# A nanobody against a clostridial putative Se/S carrier protein-like domain

The binder covers a largely helical patch on a putative Se/S carrier protein-like domain-containing protein from Clostridia. On one side, a helix ends in lysines and a leucine and runs into a loop. On the other, a helical stretch displays acidic side chains around an alanine and a cysteine.

Target sequence: MEKIQHYVLFPNHDNGMRLYNELKKLGVWAVIAPTPRSASKCCGISLMIKEEDIEAVQDCVSEHGIEILKIAAVEKDLNPHRDRYC

Starting nanobody: QVQLVESGGGLVQPGGSLRLSCAASGFPSASFRLYTMGWFRQAPGQGLEAVAAISGYGGSTYYADSVKGRFTISRDNSKNTLYLQMNSLRAEDTAVYYCAAVPARRDFTPDNVAYWGQGTLVTVSS

The predicted pose of the binder on its target:
Amino acid sequence: MEKIQHYVLFPNHDNGMRLYNELKKLGVWAVIAPTPRSASKCCGISLMIKEEDIEAVQDCVSEHGIEILKIAAVEKDLNPHRDRYC
Amino acid sequence: QVQLVESGGGLVQPGGSLRLSCAASGFPSASFRLYTMGWFRQAPGQGLEAVAAISGYGGSTYYADSVKGRFTISRDNSKNTLYLQMNSLRAEDTAVYYCAAVPARRDFTPDNVAYWGQGTLVTVSS
């Protein structure tokens, strides 16, 4: 069965780190990860988040004026080609 | 500056009811949902006890065993307000009740409280 992994994408590193730190204060699970190529043609970092936390993440982004590009839903590849990530 | 202001405490006879309110100010609307809201109480000479809590997302609730079936917690996110309906009150419910805000994904314990109310006294006595 396929699983969906959610990534928060950022215009720059600073917004990514700002959101990471605020989610840490809230106790919200977030993992810094390289952006998958299927979600963006640009290399950079992203935050992996849980689907159940999307609303809380969006509220956090809005409260702190953090700039994001989008929250991407990416199918997990159980046998990934490693060159699919930047 | 976030403020939590409790109201609705007072003197009531055993078996009676009270409704506590906690008005939150200084939160933008989105910010209130980022907190699990709830109540602690402290009886004279005792430590703090978590009474009830309610999530800002999905409405999940917690109740201490001593109050299950008697107390009902609710919140109105559009009004930034938390409520505690207390029914079938007993002398052992006598305490100062504190409204508290804990970040959404942290345990509802005193060490994790970001904001406290000043407390409202509930006295259950004949």

Numbering is sequential along each chain and follows no antibody scheme. All structures and changes in binding described here come from computation, not measurement.

Initially, the nanobody's first two binding loops, CDR1 and CDR2, face target Glu55, Ala56, Asp59 and Glu63. CDR3 covers target Lys24 through Val28 and reaches Asp53. Each mutant is made from the best design so far and compared with it.

## P103V

The CDR3 mutant P103V ranks far worse than the start. Binder Pro103 rests against target Leu26, whereas the valine mutant cannot be placed reliably on the target. Valine is also nonpolar, so proline's ring shape or its restraint on the backbone may be what matters.

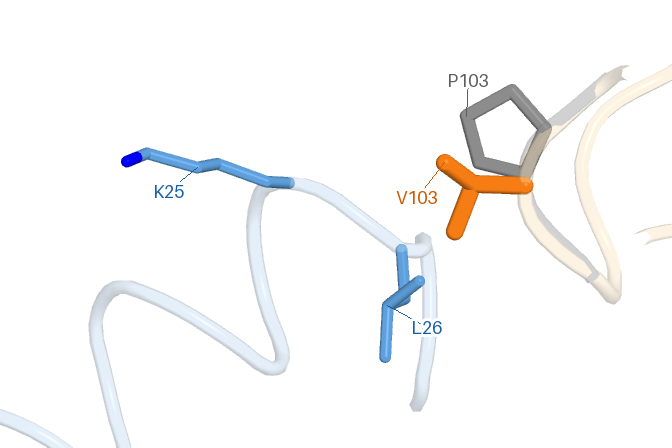
P103V overlaid on the earlier pose near target Lys25 and Leu26, with the old side chain gray, the new one orange and target residues blue. Here and below, any dashes link polar atoms that lie close in one sampled model; the description keeps to bonds found in a majority of the models.

## S31N+R106Q

Combining S31N in CDR1 with R106Q in CDR3 gives a much poorer predicted binder. Binder Ser31 hydrogen-bonds to target Glu63, and binder Arg106 to the backbone of target Lys24 and Lys25. The mutant has no dependable binding geometry. Glutamine removes a positive charge that plausibly suits the carbonyls at a helix end, but either mutation could be responsible.

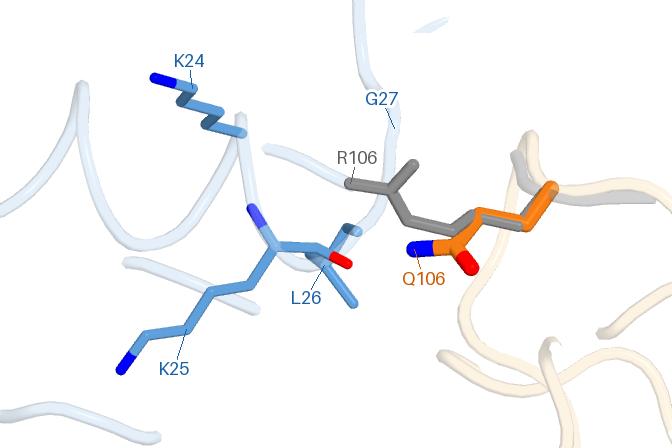
R106Q superimposed on the earlier pose, beside target Lys24 through Gly27.

## R105W

Predicted affinity is far lower with R105W in CDR3. Binder Arg105 makes a backbone-to-backbone hydrogen bond with target Leu26, lies along Gly27 and Val28, and forms a salt bridge with Asp53. Tryptophan yields no convincing complex, perhaps because its bulky, neutral ring cannot replace that ion pair.

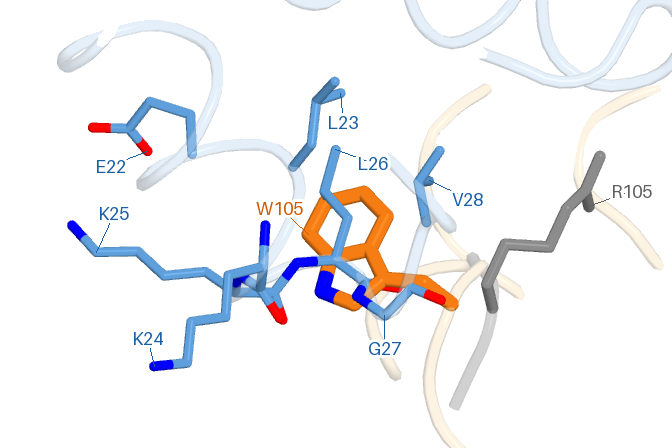
R105W placed on the earlier pose, with target Glu22 through Val28.

## A104L+R105A

The CDR3 double mutant A104L+R105A is expected to be a much weaker binder. Binder Ala104 only grazes target Leu26, and the mutant's contacts are uncertain. Alanine at 105 could not reach target Asp53, making it the likelier cause, although this pair does not isolate it.

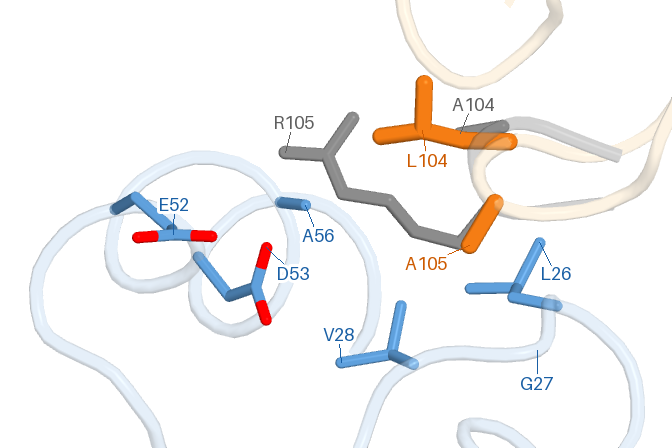
A104L and R105A on the earlier pose, near target Leu26, Val28, Asp53 and Ala56.

## Y57R+R106Q

Y57R+R106Q ranks far worse. In CDR2, binder Tyr57 lies against target Glu55, Ala56 and Asp59 and hydrogen-bonds to Asp59. Arginine might seem suited to these acids, yet no reliable arrangement emerges. Loss of the aromatic ring, of the charge at binder position 106, or of both could explain this.

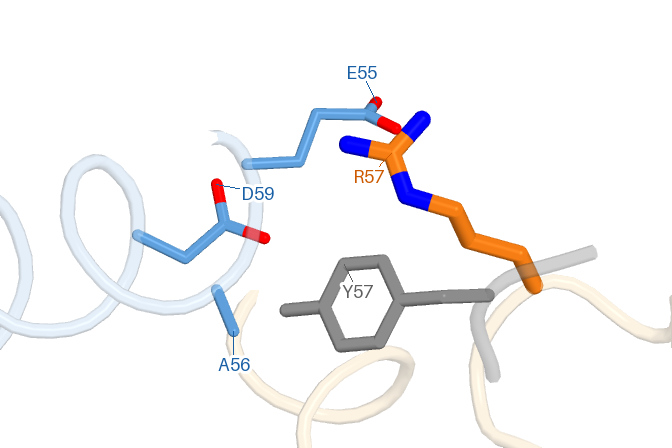
Y57R overlaid on the earlier pose, facing target Glu55, Ala56 and Asp59.

## L34R+Y57V

With L34R+Y57V, predicted affinity is much lower. Binder Leu34, in CDR1, nestles among target Leu26, Ala56 and Asp59, spanning both sides of the patch. The mutant's placement is unresolved. Arginine would bring charge into a partly nonpolar spot, while valine lacks the reach and hydroxyl of Tyr57, so both may contribute.

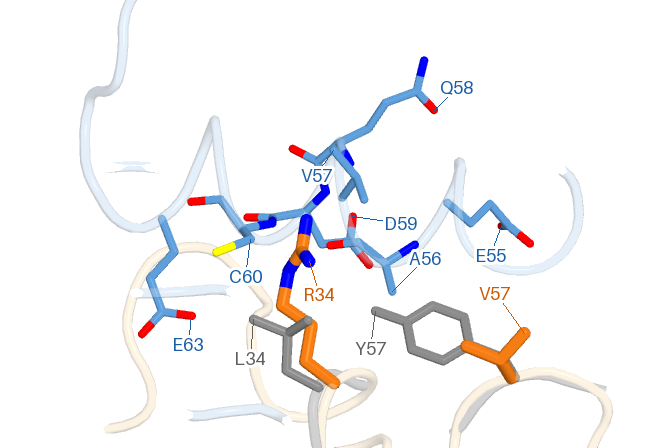
L34R and Y57V set on the earlier pose, along target Glu55 through Cys60 and Glu63.

## S31A

S31A ranks about the same as the start and is not carried forward. Alanine loses the serine's hydrogen bond to target Glu63 but still touches that residue. The bond appears dispensable, possibly because water serves the carboxylate equally well.

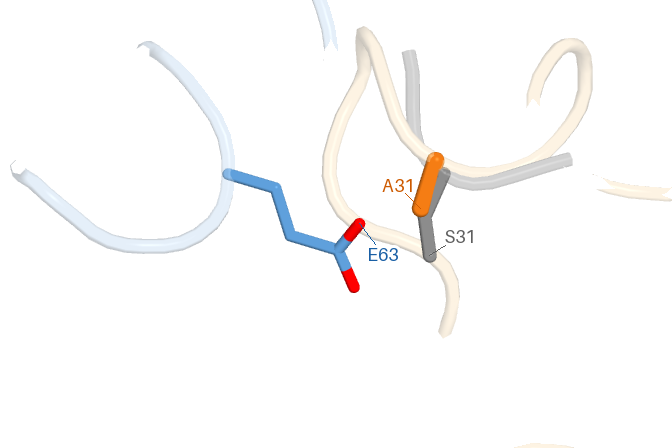
S31A beside target Glu63.

## L34I+R106M

L34I+R106M is a far poorer predicted binder, with no trustworthy fit to the target. Isoleucine moves the side chain's branch toward the backbone, which may spoil the fit against target Leu26 and Ala56. Methionine keeps much of arginine's length but cannot donate its hydrogen bonds to the backbone of target Lys24 and Lys25. The effects cannot be separated here.

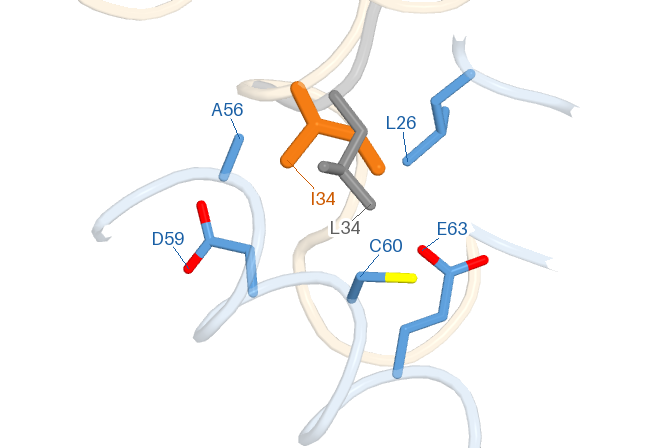
L34I on the earlier pose, among target Leu26, Ala56, Asp59, Cys60 and Glu63.

## L34V

On its own, L34V lowers predicted affinity sharply and leaves the binding mode uncertain. Valine is shorter than leucine and branches earlier, so it probably cannot span target Leu26, Ala56 and Asp59. Nonpolar character alone seems insufficient.

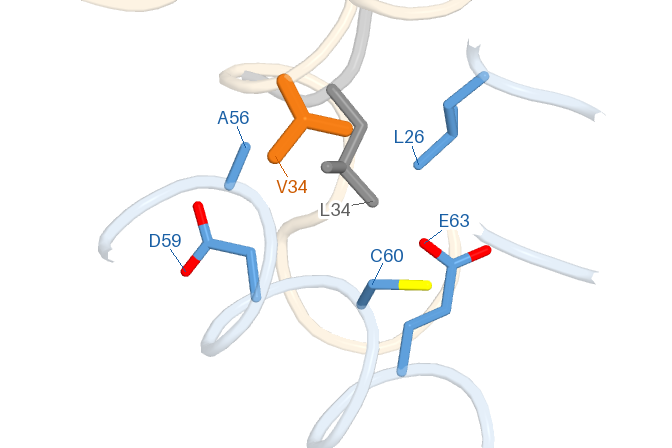
L34V superimposed on the earlier pose, near target Leu26, Ala56 and Asp59.

## P103R

P103R ranks far worse, so the start remains the best design so far. The proline's contact with target Leu26 gives way to an ill-defined complex. Repulsion from target Lys25 is conceivable, but the similar result with valine points more simply to the loss of proline.

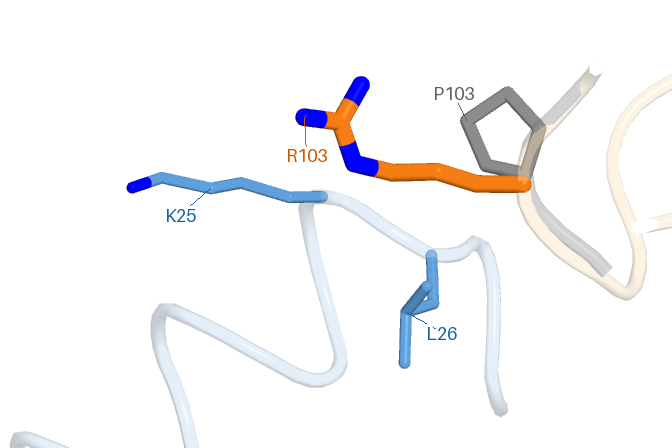
P103R placed on the earlier pose, beside target Lys25 and Leu26.

## A30T+A104L

A30T+A104L is expected to be a much stronger binder, and both mutations are carried forward. In CDR1, binder Ala30 touches target Asp59, whereas Thr30 has no consistent partner in this model. In CDR3, Leu104 extends alanine's glancing contact with target Leu26 to Val28 and Ala56, though only lightly.

These contacts do not explain so large a gain. Better coverage of nonpolar surface or steadier loops might contribute, and neither mutation can be credited alone. The result does add to the suspicion that R105A caused the loss in A104L+R105A.

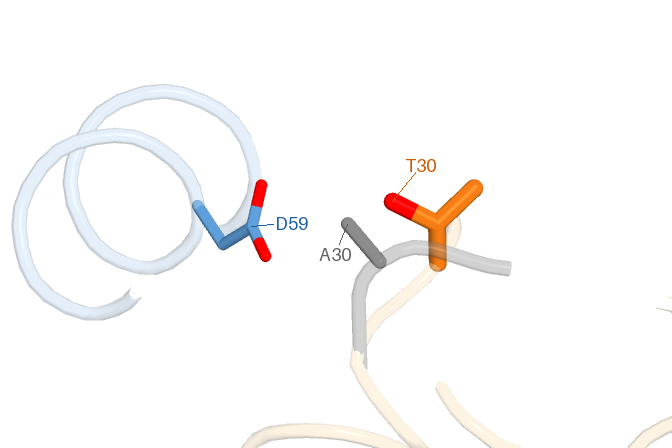
A30T near target Asp59.

## S31G+L34I

Against the new best design so far, S31G+L34I ranks far worse. Before mutation, binder Leu34 now meets target Cys60 as well as Leu26, Ala56 and Asp59; afterward, no contacts can be assigned with confidence. Glycine removes the side chain facing target Glu63 and may loosen CDR1. Isoleucine is again suspect, but is never tested alone.

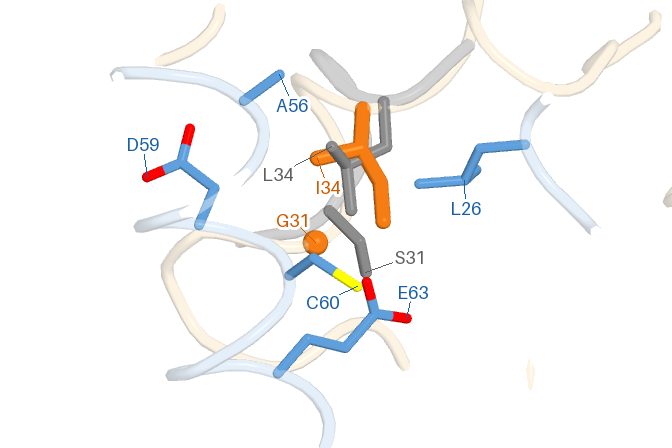
S31G and L34I with target Leu26, Ala56, Asp59, Cys60 and Glu63.

## Y57T

Y57T makes a much poorer predicted binder, whose position on the target is unclear. Threonine retains a hydroxyl, but is probably too short to cover target Glu55 and Ala56 or to reproduce tyrosine's hydrogen bond to Asp59.

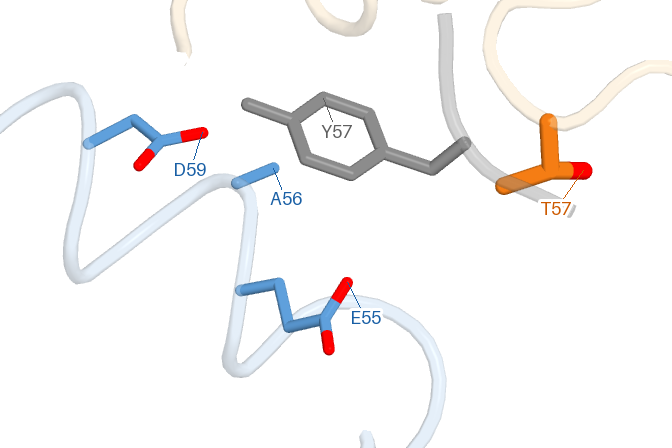
Y57T opposite target Glu55, Ala56 and Asp59.

## S29N+R33E

Predicted affinity is far lower for the CDR1 mutant S29N+R33E. Binder Ser29 merely brushes target Glu63, while binder Arg33 forms salt bridges with target Glu55 and Asp59. The mutant gives no credible complex. Placing glutamate opposite these acids is the likely cause, though S29N may contribute.

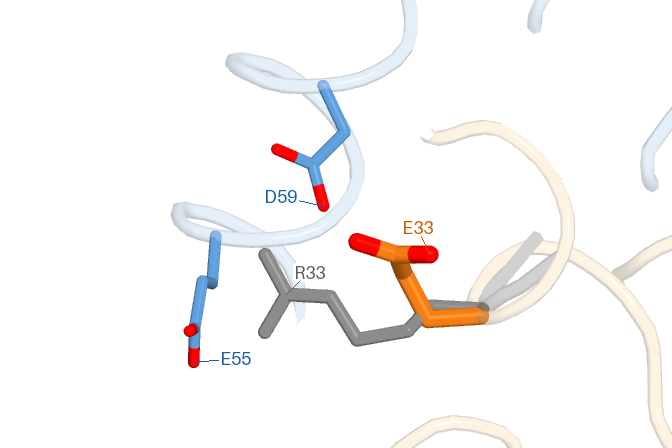
R33E overlaid on the earlier pose, facing target Glu55 and Asp59.

## R106K

R106K leaves predicted affinity essentially unchanged, and arginine is retained. Binder Arg106 hydrogen-bonds to the backbone of target Lys24, whereas lysine leans against target Gly27. A long, positive side chain may matter more here than that particular bond.

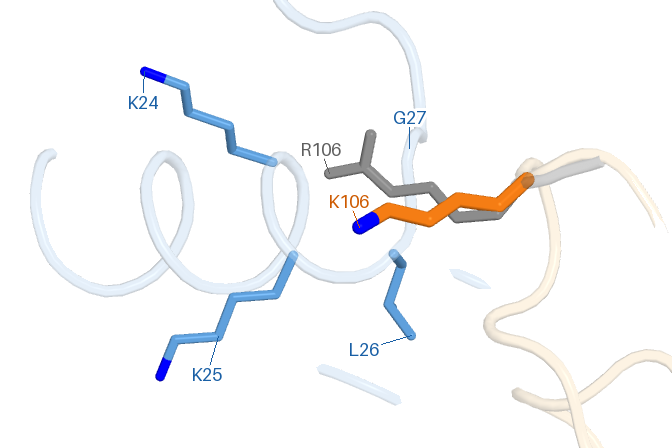
R106K beside target Lys24 through Gly27.

## P28S

The CDR1 mutant P28S ranks better and is kept. Binder Pro28 rests against target Glu63, and serine replaces this contact with a hydrogen bond. Meanwhile, binder Ser31 loses its own bond to Glu63. The gain may reflect a better-placed donor or a loop freed from proline's constraint.

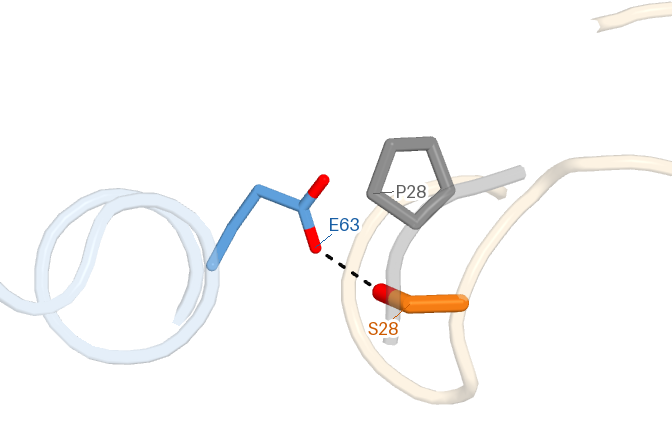
P28S beside target Glu63.

## P28S+A30T+A104L

The best design overall carries P28S+A30T+A104L. It ranks far better than the start, and its interface is predicted with confidence. In this model, binder Thr30 also touches target Asp59 and hydrogen-bonds to Glu63.

Final sequence: QVQLVESGGGLVQPGGSLRLSCAASGFSSTSFRLYTMGWFRQAPGQGLEAVAAISGYGGSTYYADSVKGRFTISRDNSKNTLYLQMNSLRAEDTAVYYCAAVPLRRDFTPDNVAYWGQGTLVTVSS

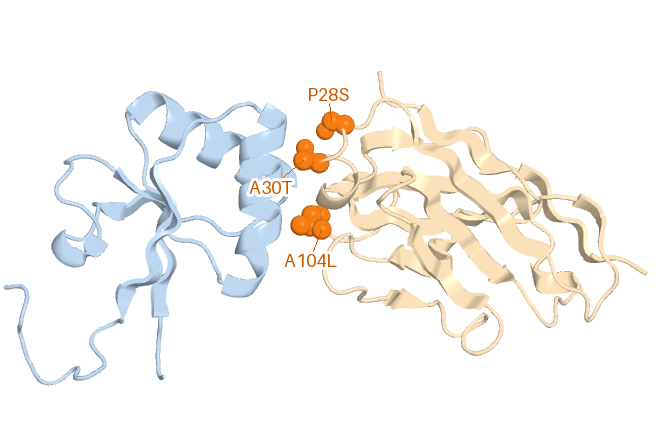
The final complex, with the target pale blue, the binder pale orange and side chains that differ from the start as orange spheres.

## What this target wants from a binder

The predictions favor a closely fitted nonpolar center flanked by positive charge. At the center, binder Leu34 fits among target Leu26, Ala56 and Cys60, and binder Pro103 also meets Leu26. Binder Tyr57 supplies a ring and a far-reaching hydroxyl along the acidic helix. Arginine is favored at binder position 105, facing target Asp53, and probably at 33, facing Glu55 and Asp59.

Other binder positions allow some choice: arginine or lysine at 106, and serine or alanine at 31. Serine is preferred to proline at 28, near target Glu63, while binder Thr30 and Leu104 are supported only as a pair.

Single mutants argue against shortening Leu34 or Tyr57, replacing Pro103, or putting tryptophan at 105. Double mutants suggest, less directly, avoiding an acid at 33, isoleucine or arginine at 34, alanine at 105 and neutral side chains at 106.